The starting design is an 82-residue minibinder that rests its second and fourth helices against a bacterial ADP-ribosylglycohydrolase. Nothing here is measured: all structures and effects on binding are computed.

Target: MGVSCYTVSVIKKERCCSYDRSGNRRYRGPRFEFCGIKTKHFDLLDPNCFFTDDTVMTAAVAKALMALGKEIISKPAENRLKIETALISQMRSFGKKYPNAGYGTRFSLWLRAKQPKPYGSFGNGSAMRVSPCALAANSIQNALELAEISASVTHNHPEGVKGAKAVAAAVYLARHGSSKAQIKEFIESYFYKFDFTLAKIRPGYSFNETCQGSVPEAIEAFLESTSFEDALRNAVSLGGDSDTIAAITGSIAFAFFDRDPSSRLGDAVLIRRAQYCLTPELRKIVRDFEEFIKE

Starting binder: MSLSSFKFPLSPAQRKFVKKVERDFPGGLSKSEIELLDEVLEVYEDEMPKLAKYFEEVRKEHPNLSLEQTLLKAMNKVWAEE

Backbone model:
Amino acid sequence: MGVSCYTVSVIKKERCCSYDRSGNRRYRGPRFEFCGIKTKHFDLLDPNCFFTDDTVMTAAVAKALMALGKEIISKPAENRLKIETALISQMRSFGKKYPNAGYGTRFSLWLRAKQPKPYGSFGNGSAMRVSPCALAANSIQNALELAEISASVTHNHPEGVKGAKAVAAAVYLARHGSSKAQIKEFIESYFYKFDFTLAKIRPGYSFNETCQGSVPEAIEAFLESTSFEDALRNAVSLGGDSDTIAAITGSIAFAFFDRDPSSRLGDAVLIRRAQYCLTPELRKIVRDFEEFIKE
Amino acid sequence: MSLSSFKFPLSPAQRKFVKKVERDFPGGLSKSEIELLDEVLEVYEDEMPKLAKYFEEVRKEHPNLSLEQTLLKAMNKVWAEE
């Protein structure tokens, strides 16, 4: 869980609407019916904020890492089974505590299975929850190894692992002082090319839950941004699976922009609103994890 | 689709549900849909009547959804009662 991952809960998430013959809007449901905003000019803060599966599962990953401790997570090769077991246990425990968070089909089954097994997914669910692995890591290699393990317990398809590792790399590098050019170069060397711009793809970009069809776009939304708020607006402006894209973008952008204290002043309202949308349990996990990563 | 396509012997409630799915999706199921159904049957073994009830309810309310979309909505309804 990154400091910023919960701020997605306050983003105004545009919903796909249908209109009856009188022109009245009809909402179809939050996770599955998106019309998609195609501009950056909208009211970002939602007076009726709520958190979803991205927040819950990010918190579960953070909780697992804290329970394991720094020594264990710094040596993932030796401790793979312990790390997998803690991640599985916490994600399933949090899934039971927050059953209405909007989990995908295969993940819902994994949460309830008697013997949970990875199911070969390349969905972006691995990438959306990975930021605590990067934030708690003591090196880029440690971040990548933790990311691989966190993805592999469910999303063990090579593209599912690749997406999680790319986001973890971006978050780690952002937290540790890399420039956007350095982050872009690293991601391009190992994961994805950025031979596109948001302006070019926005008109034709549609709902895509795959890592390979959303993670590059979420990272580009960060790369083109000028602030944490601007990064979130970039991500939402693509449309599609906008809350998941914004969660990925936000985790990278917050790690990057929080390095500058003046950015925190500009983001204070957004951060405060996000904290109030969390349950006391989720809020405590955020606080505890912020202390954990200082150690 | 054949009952022998599933990983394990089906209970009477599971067989009844499979027959309902076959009736509701008469064009047949893809390999991925059969794999999905197999996992749903296993995971919801102890809740099969409830899942079947909500599956039928979702089919009535949203007759054009895919099998996956119908199952997801039905599973969410089961979870909402817990």
């Amino acid at each position: 869980m990154g400091v910023s991952c919960y701020t997605v809960s306050v983003i105004k998430k545009e919903r796909c609407c249908s209109y009856d013959r009188s022109g009245n809007r009809r909402y179809r449901g939050p996770r599955f019916e998106f019309c998609g905003i195609k501009t950056k000019h909208f009211d970002l803060l939602d007076p009726n904020c709520f958190f979803t599966d991205d927040t819950v599962m990010t918190a579960a990953v953070a909780k697992a890492l804290m329970a394991l401790g720094k020594e264990i997570i710094s040596k993932p090769a030796e401790n793979r089974l312990k790390i997998e077991t803690a991640l599985i246990s916490q994600m399933r425990s949090f899934g039971k505590k927050y059953p209405n968070a909007g989990y995908g089909t295969r993940f819902s089954l994994w949460l309830r299975a008697k013997q949970p097994k990875p199911y070969g997914s390349f969905g972006n669910g691995s990438a959306m929850r990975v930021s605590p692995c990067a934030l708690a890591a003591n090196s880029i290699q440690n971040a990548l190894e933790l990311a691989e393990i966190s993805a592999s317990v469910t999303h063990n398809h090579p593209e599912g692992v690749k997406g999680a590792k790319a986001v973890a790399a971006a978050v780690y590098l952002a937290r540790h002082g890399s420039s956007k050019a350095q982050i872009k170069e690293f991601i391009e060397s190992y994961f994805y090319k950025f031979d596109f711009t948001l302006a070019k793809i926005r008109p034709g970009y549609s709902f895509n839950e795959t890592c390979q069809g959303s993670v590059p776009e979420a990272i580009e939304a960060f790369l083109e941004s000028t602030s944490f708020e601007d990064a979130l607006r970039n991500a939402v402006s693509l449309g599609g699976d906008s809350d998941t894209i914004a969660a990925i973008t936000g985790s990278i952008a917050f790690a990057f922009f929080d390095r500058d204290p003046s950015s925190r002043l500009g983001d204070a309202v957004l951060i405060r609103r996000a904290q109030y949308c969390l349950t006391p349990e989720l809020r405590k996990i955020v606080r505890d994890f912020e202390e954990f990563i200082k150690e | 689709m054949s009952l022998s396509s599933f990983k394990f012997p089906l209970s009477p409630a599971q067989r009844k549900f499979v027959k309902k799915v076959e009736r509701d999706f008469p064009g047949g199921l893809s390999k991925s849909e059969i794999e999905l159904l197999d996992e749903v049957l296993e995971v919801y073994e102890d809740e099969m009547p409830k899942l079947a009830k909500y599956f039928e309810e979702v089919r009535k309310e949203h007759p054009n959804l895919s099998l996956e979309q119908t199952l997801l909505k039905a599973m969410n309804k089961v979870w909402a009662e817990e």

Binder L36, V40, V43, Y44, M75 and W79 cover a patch around target T105, L109 and R112, while glutamates pair with target R106, R112 and K114. Swapped positions are always the binder's, and residues numbered above 82 are the target's. Each mutant is built on and compared with the incumbent, the best design so far.

## Mutant 1

Problem: E to L at position 39, Y to K at 44 and E to S at 82 replace, respectively, a salt bridge to R106, a ring against L109 and R112, and a salt bridge to R112. Is predicted binding up, down or flat?

Solution: Far down, with no reliable placement on the target. Losing acids and adding lysine probably suits this basic patch poorly.

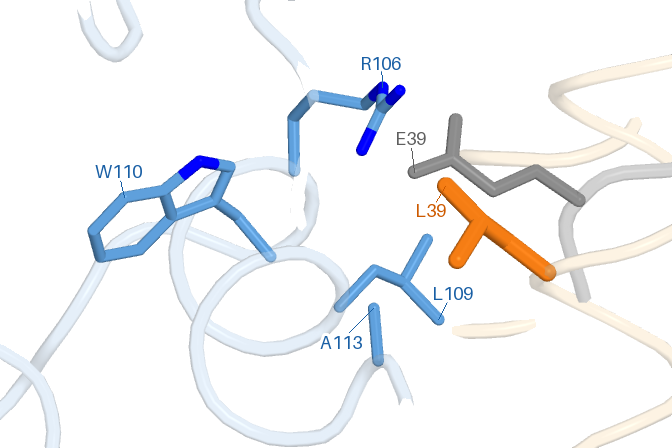
E to L at position 39 near R106 and L109, with the old side chain gray, the new orange and target residues blue. Throughout, dashed lines are the polar contacts of just the one model drawn; the description keeps to bonds found in a majority of the models.

## Mutant 2

Problem: L36 touches T105, E47 pairs with R112, and L72 grazes Y103 through T105. After L to I at position 36, E to S at 47 and L to W at 72, is the binder predicted to attach better?

Solution: No, far less well, and its placement is uncertain. Crowding by tryptophan or the missing salt bridge could be responsible.

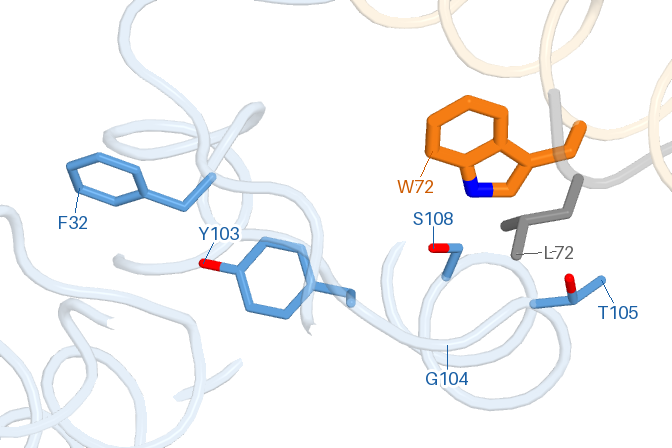
L to W at position 72 near target Y103, T105 and S108.

## Mutant 3

Problem: L to Q at position 36, E to F at 39 and Y to D at 44 alter contacts with T105, R106, L109 and R112. Is modelled binding increased, decreased or unchanged?

Solution: Greatly decreased. No convincing pose emerges, perhaps because polar groups replace two hydrophobic contacts.

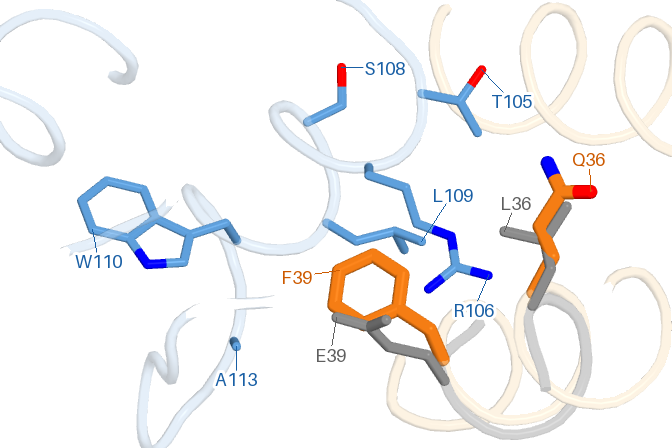
E to F at position 39 and L to Q at 36, overlaid on the earlier pose near target T105, R106 and L109.

## Mutant 4

Problem: E39 pairs with R106, E68 hydrogen-bonds to T105, and L72 grazes Y103. Which way do E to T at position 39, E to D at 68 and L to N at 72 move predicted binding?

Solution: Up, making this the incumbent. T39 loses the salt bridge but still touches L109, and D68 keeps its hydrogen bond. N72 hydrogen-bonds to T105 and the Y103 backbone, while M75 gains contact with T105. Satisfying those polar groups plausibly helps, though no swap is isolated.

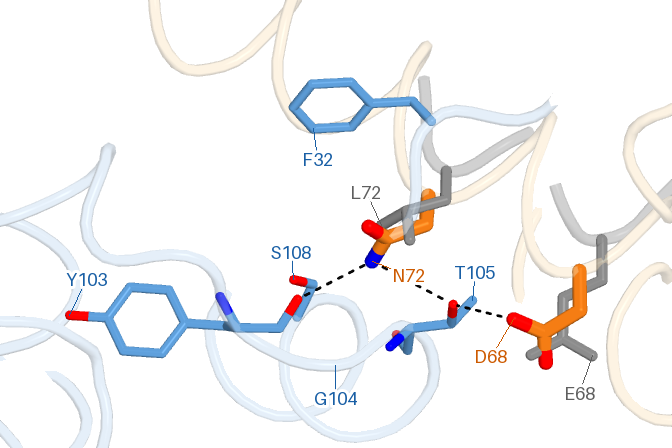
L to N at position 72 and E to D at 68 near target Y103 and T105.

## Mutant 5

Problem: E35 has no steady partner, and D68 hydrogen-bonds to T105. Do E to Y at position 35 and D to N at 68 deserve priority?

Solution: No, predicted binding falls sharply. Y35 brushes R106 and N68 keeps the bond, so contacts explain little. Losing two negative charges may matter.

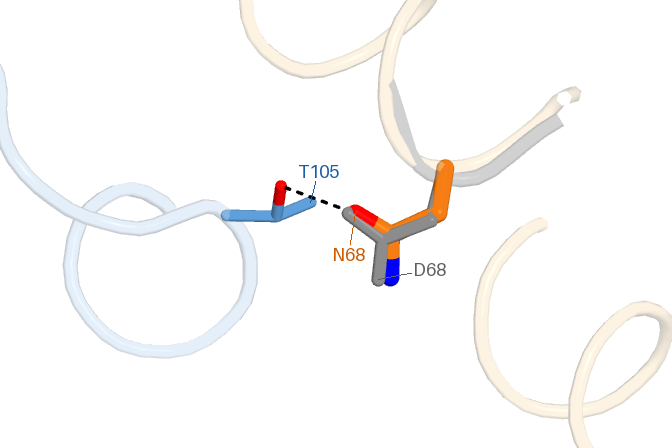
D to N at position 68 beside target T105.

## Mutant 6

Problem: L36 rests on T105 and R106, N64 lacks steady contact, and A80 grazes N100. How would the binder fare with L to F at position 36, N to F at 64 and A to N at 80?

Solution: Likely far worse, with no dependable pose. Phenylalanine may be too bulky at 36, though the other swaps could contribute.

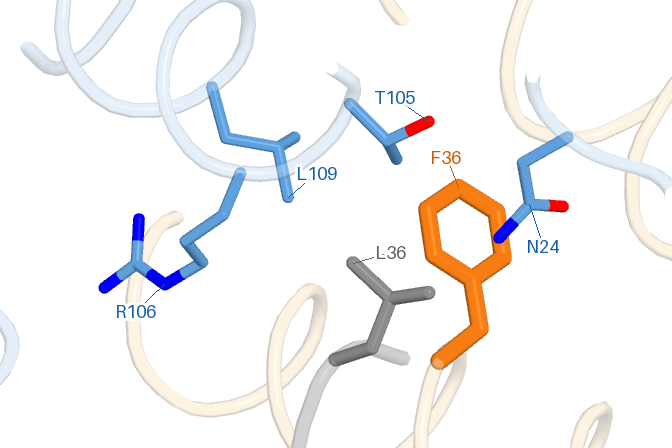
L to F at position 36 near target T105, R106 and L109.

## Mutant 7

Problem: N to L at position 76 and A to N at 80 replace residues that skim S108 and N100, respectively. Is predicted binding up, down or flat?

Solution: Up, and both swaps are kept. L76 lies against N100 and N80 hydrogen-bonds to it. Engaging this loop apparently outweighs losing Y44's hydrogen bond to R112 and W79's contact with G95.

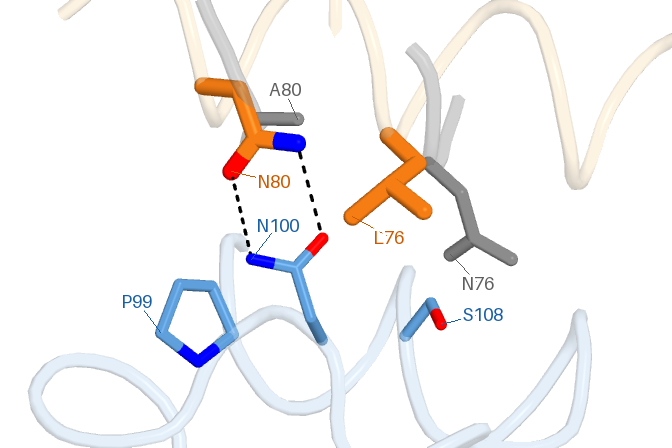
N to L at position 76 and A to N at 80 near target P99, N100 and S108.

## Mutant 8

Problem: V43 touches L109, R112 and A113, D46 pairs with K114, and L76 meets N100. With V to A at position 43, D to L at 46 and L to E at 76, is attachment expected to improve?

Solution: No, it is much poorer. The binder shifts, putting A43 against A268 and V269, pairing E76 with K294 and leaving L46 unpartnered. The original site probably loses both packing and charge pairing.

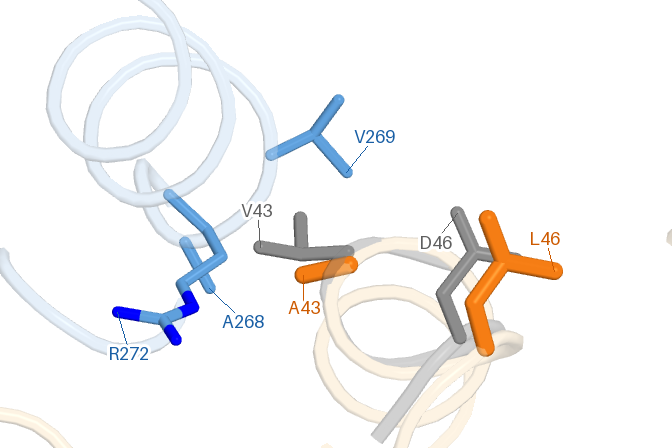
V to A at position 43 and D to L at 46 near target A268 and V269, with the old binder overlaid on the new pose.

## Mutant 9

Problem: E35 grazes R106, L36 covers T105 and R106, and E82 pairs with R112. Do E to D at position 35, L to F at 36 and E to D at 82 leave computed binding increased, decreased or unchanged?

Solution: Sharply decreased, without a trustworthy pose. Charge is conserved, suggesting trouble with bulk at 36 or the shorter acids' reach.

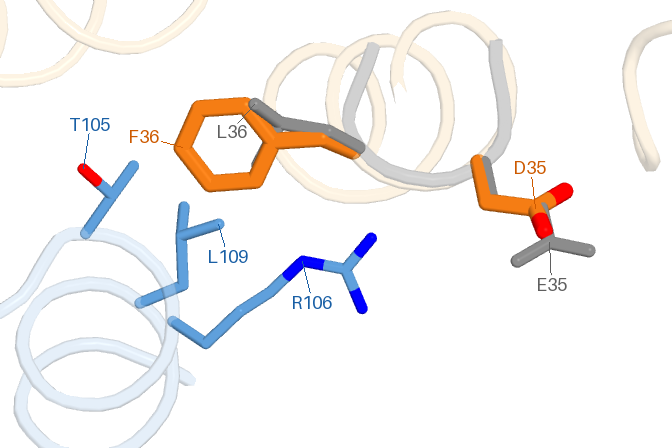
L to F at position 36 and E to D at 35, overlaid on the earlier pose near target T105 and R106.

## Mutant 10

Problem: Q14 has no steady partner, V40 touches L109, and N80 hydrogen-bonds to N100. How do Q to A at position 14, V to L at 40 and N to K at 80 affect predicted binding?

Solution: It is about flat, so the incumbent stays. L40 still meets L109, while K80 only brushes N100. New packing between T39 and R106 may offset the lost bond.

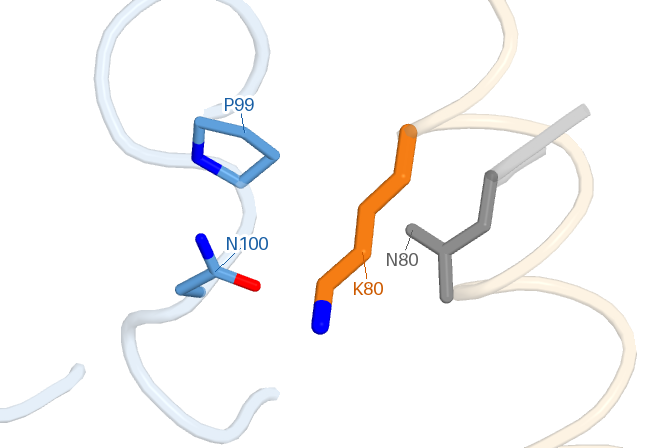
N to K at position 80 near target P99 and N100.

## Mutant 11

Problem: T39 and V40 touch L109, and D68 hydrogen-bonds to T105. Should T to E at position 39, V to M at 40 and D to E at 68 be prioritized?

Solution: No, expected binding drops steeply. Those contacts persist, but M75 loses T105. The longer side chains may prevent a close fit.

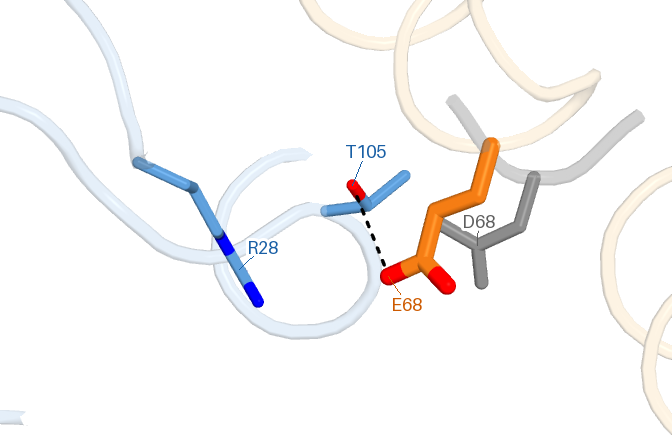
D to E at position 68 near target R28 and T105.

## Mutant 12

Problem: E35 skims R106, N72 hydrogen-bonds to Y103 and T105, and E82 pairs with R112. How would E to D at position 35, N to L at 72 and E to H at 82 fare?

Solution: Likely worse than the incumbent. L72 touches T105 without hydrogen bonds, and H82 hardly reaches R112. These losses seem to outweigh a new salt bridge from D35 to R106 and Y44's restored bond to R112.

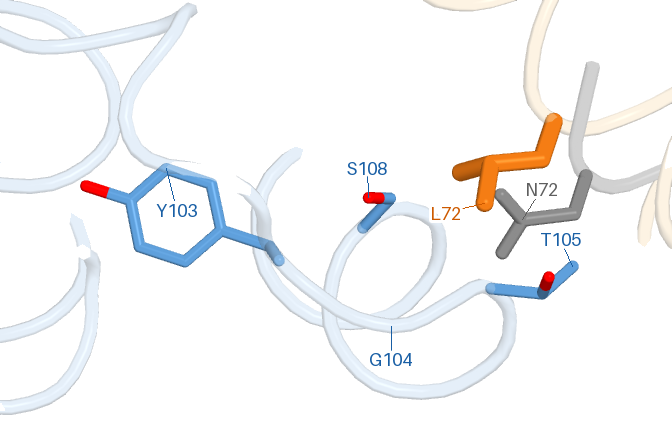
N to L at position 72 near target Y103 and T105.

## Mutant 13

Problem: V40 touches L109, while R15 and L67 lack steady target contacts. After R to K at position 15, V to A at 40 and L to F at 67, is predicted binding up, down or flat?

Solution: Up, giving a new incumbent. A40 only grazes L109, K15 and F67 remain unpartnered, and L71 now meets T105. The helices may settle differently, but the contacts do not show which swap helps.

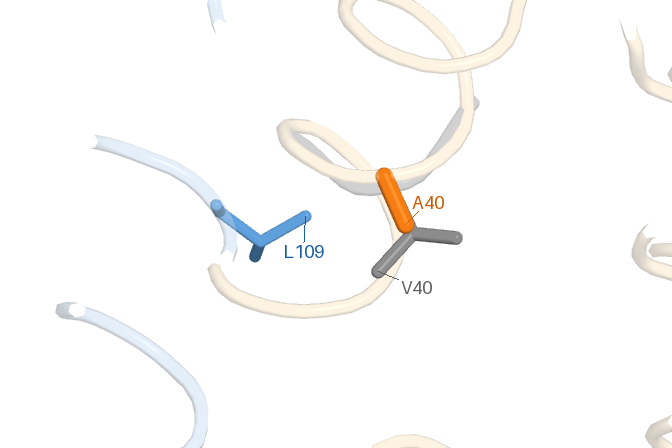
V to A at position 40 beside target L109.

## Mutant 14

Problem: Y44 lies against L109 and R112, N72 hydrogen-bonds to Y103 and T105, and N80 to N100. Do Y to W at position 44 and N to Y at both 72 and 80 improve modelled attachment?

Solution: No, it is far weaker, with no clear pose. Larger rings probably crowd the interface and disrupt the hydrogen bonding.

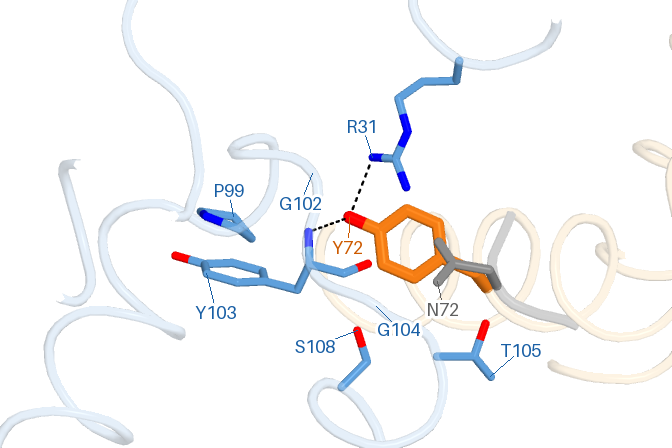
N to Y at position 72 near target Y103, G104 and T105.

## Mutant 15

Problem: L to R at position 36, T to E at 39 and V to W at 43 replace side chains covering T105, R106, L109, R112 and A113. Is predicted binding increased, decreased or unchanged?

Solution: Greatly decreased. In a different pose, R36 pairs with E159 and E39 with K162, each also near a like charge, while W43 lies around H157 and P158. Added bulk, and arginine beside R106, may disfavor the original site.

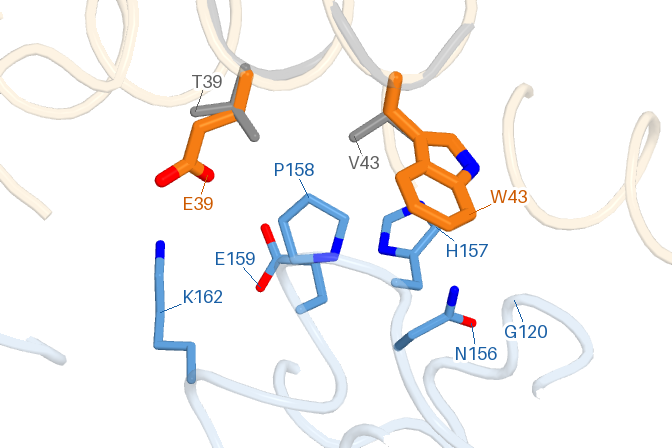
V to W at position 43 and T to E at 39 near target P158 and K162, with the old binder overlaid on the new pose.

## Mutant 16

Problem: Y44, L71 and M75 together cover T105, L109 and R112. Which way does computed binding go with Y to T at position 44, L to E at 71 and M to Q at 75?

Solution: Far down, and the placement is unreliable. Polar replacements likely strip the interface of hydrophobic packing and may unsettle the binder's fold.

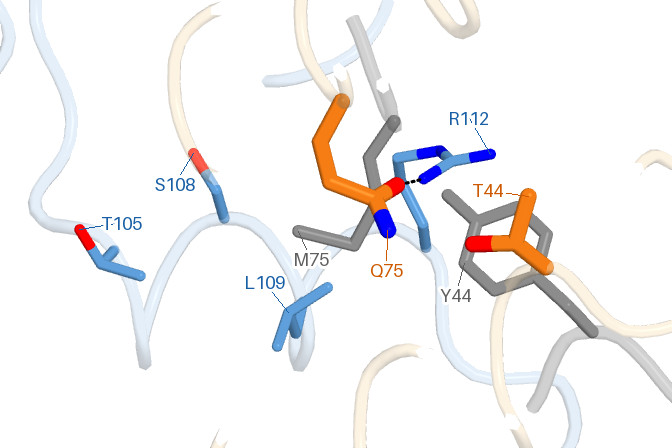
M to Q at position 75 and Y to T at 44 near target T105, L109 and R112.

## Mutant 17

Problem: L36 covers T105 and R106, D68 hydrogen-bonds to T105, and E82 pairs with R112. Are L to A at position 36, D to N at 68 and E to F at 82 worth prioritizing?

Solution: No, predicted binding falls heavily and no credible pose remains. Reduced packing and two lost acids could both contribute.

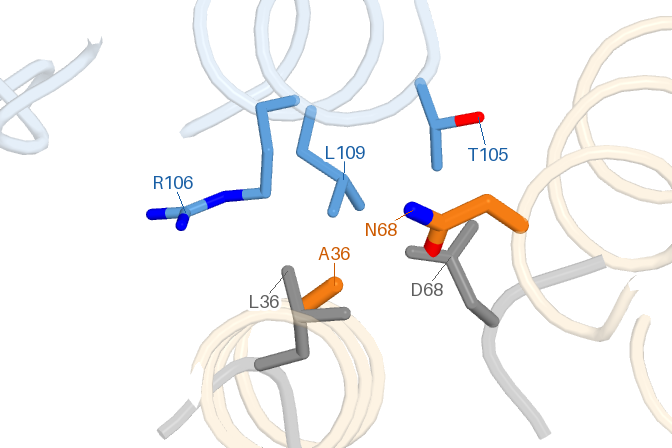
L to A at position 36 and D to N at 68 near target T105 and R106.

## What the target wants

The best design is mutant 13, predicted to bind far better than the start. It carries K15, T39, A40, F67, D68, N72, L76 and N80.

Final binder: MSLSSFKFPLSPAQKKFVKKVERDFPGGLSKSEIELLDTALEVYEDEMPKLAKYFEEVRKEHPNLSFDQTLNKAMLKVWNEE

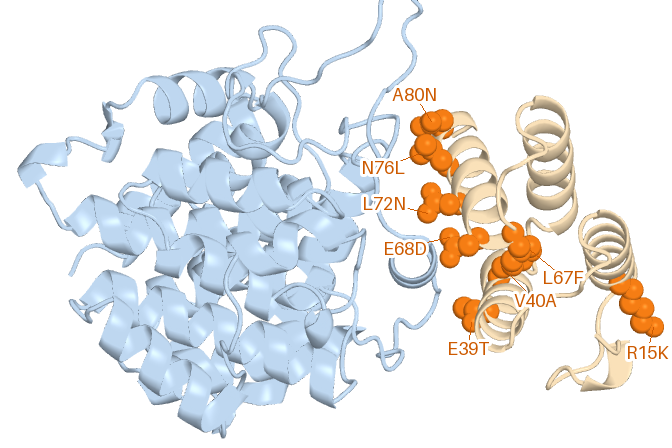
The final complex, with the target pale blue, the binder pale orange and side chains that differ from the start as orange spheres.

The predictions favor a hydrophobic center: binder L36, V43, Y44, L71 and M75 over target T105 and L109, with L76 and W79 reaching P99. Beside it they favor short polar side chains, with D68 and N72 hydrogen-bonding to T105, N72 to the Y103 backbone and, less critically, N80 to N100. At the rim, the acids D46, E47 and E82 complement target K114 and R112. Small residues suffice at 39 and 40.

The predictions disfavor added bulk at 36, 43 or 72, polar replacements in the center, and removal of the rim acids. Because swaps always come in groups, each single-position preference remains an inference.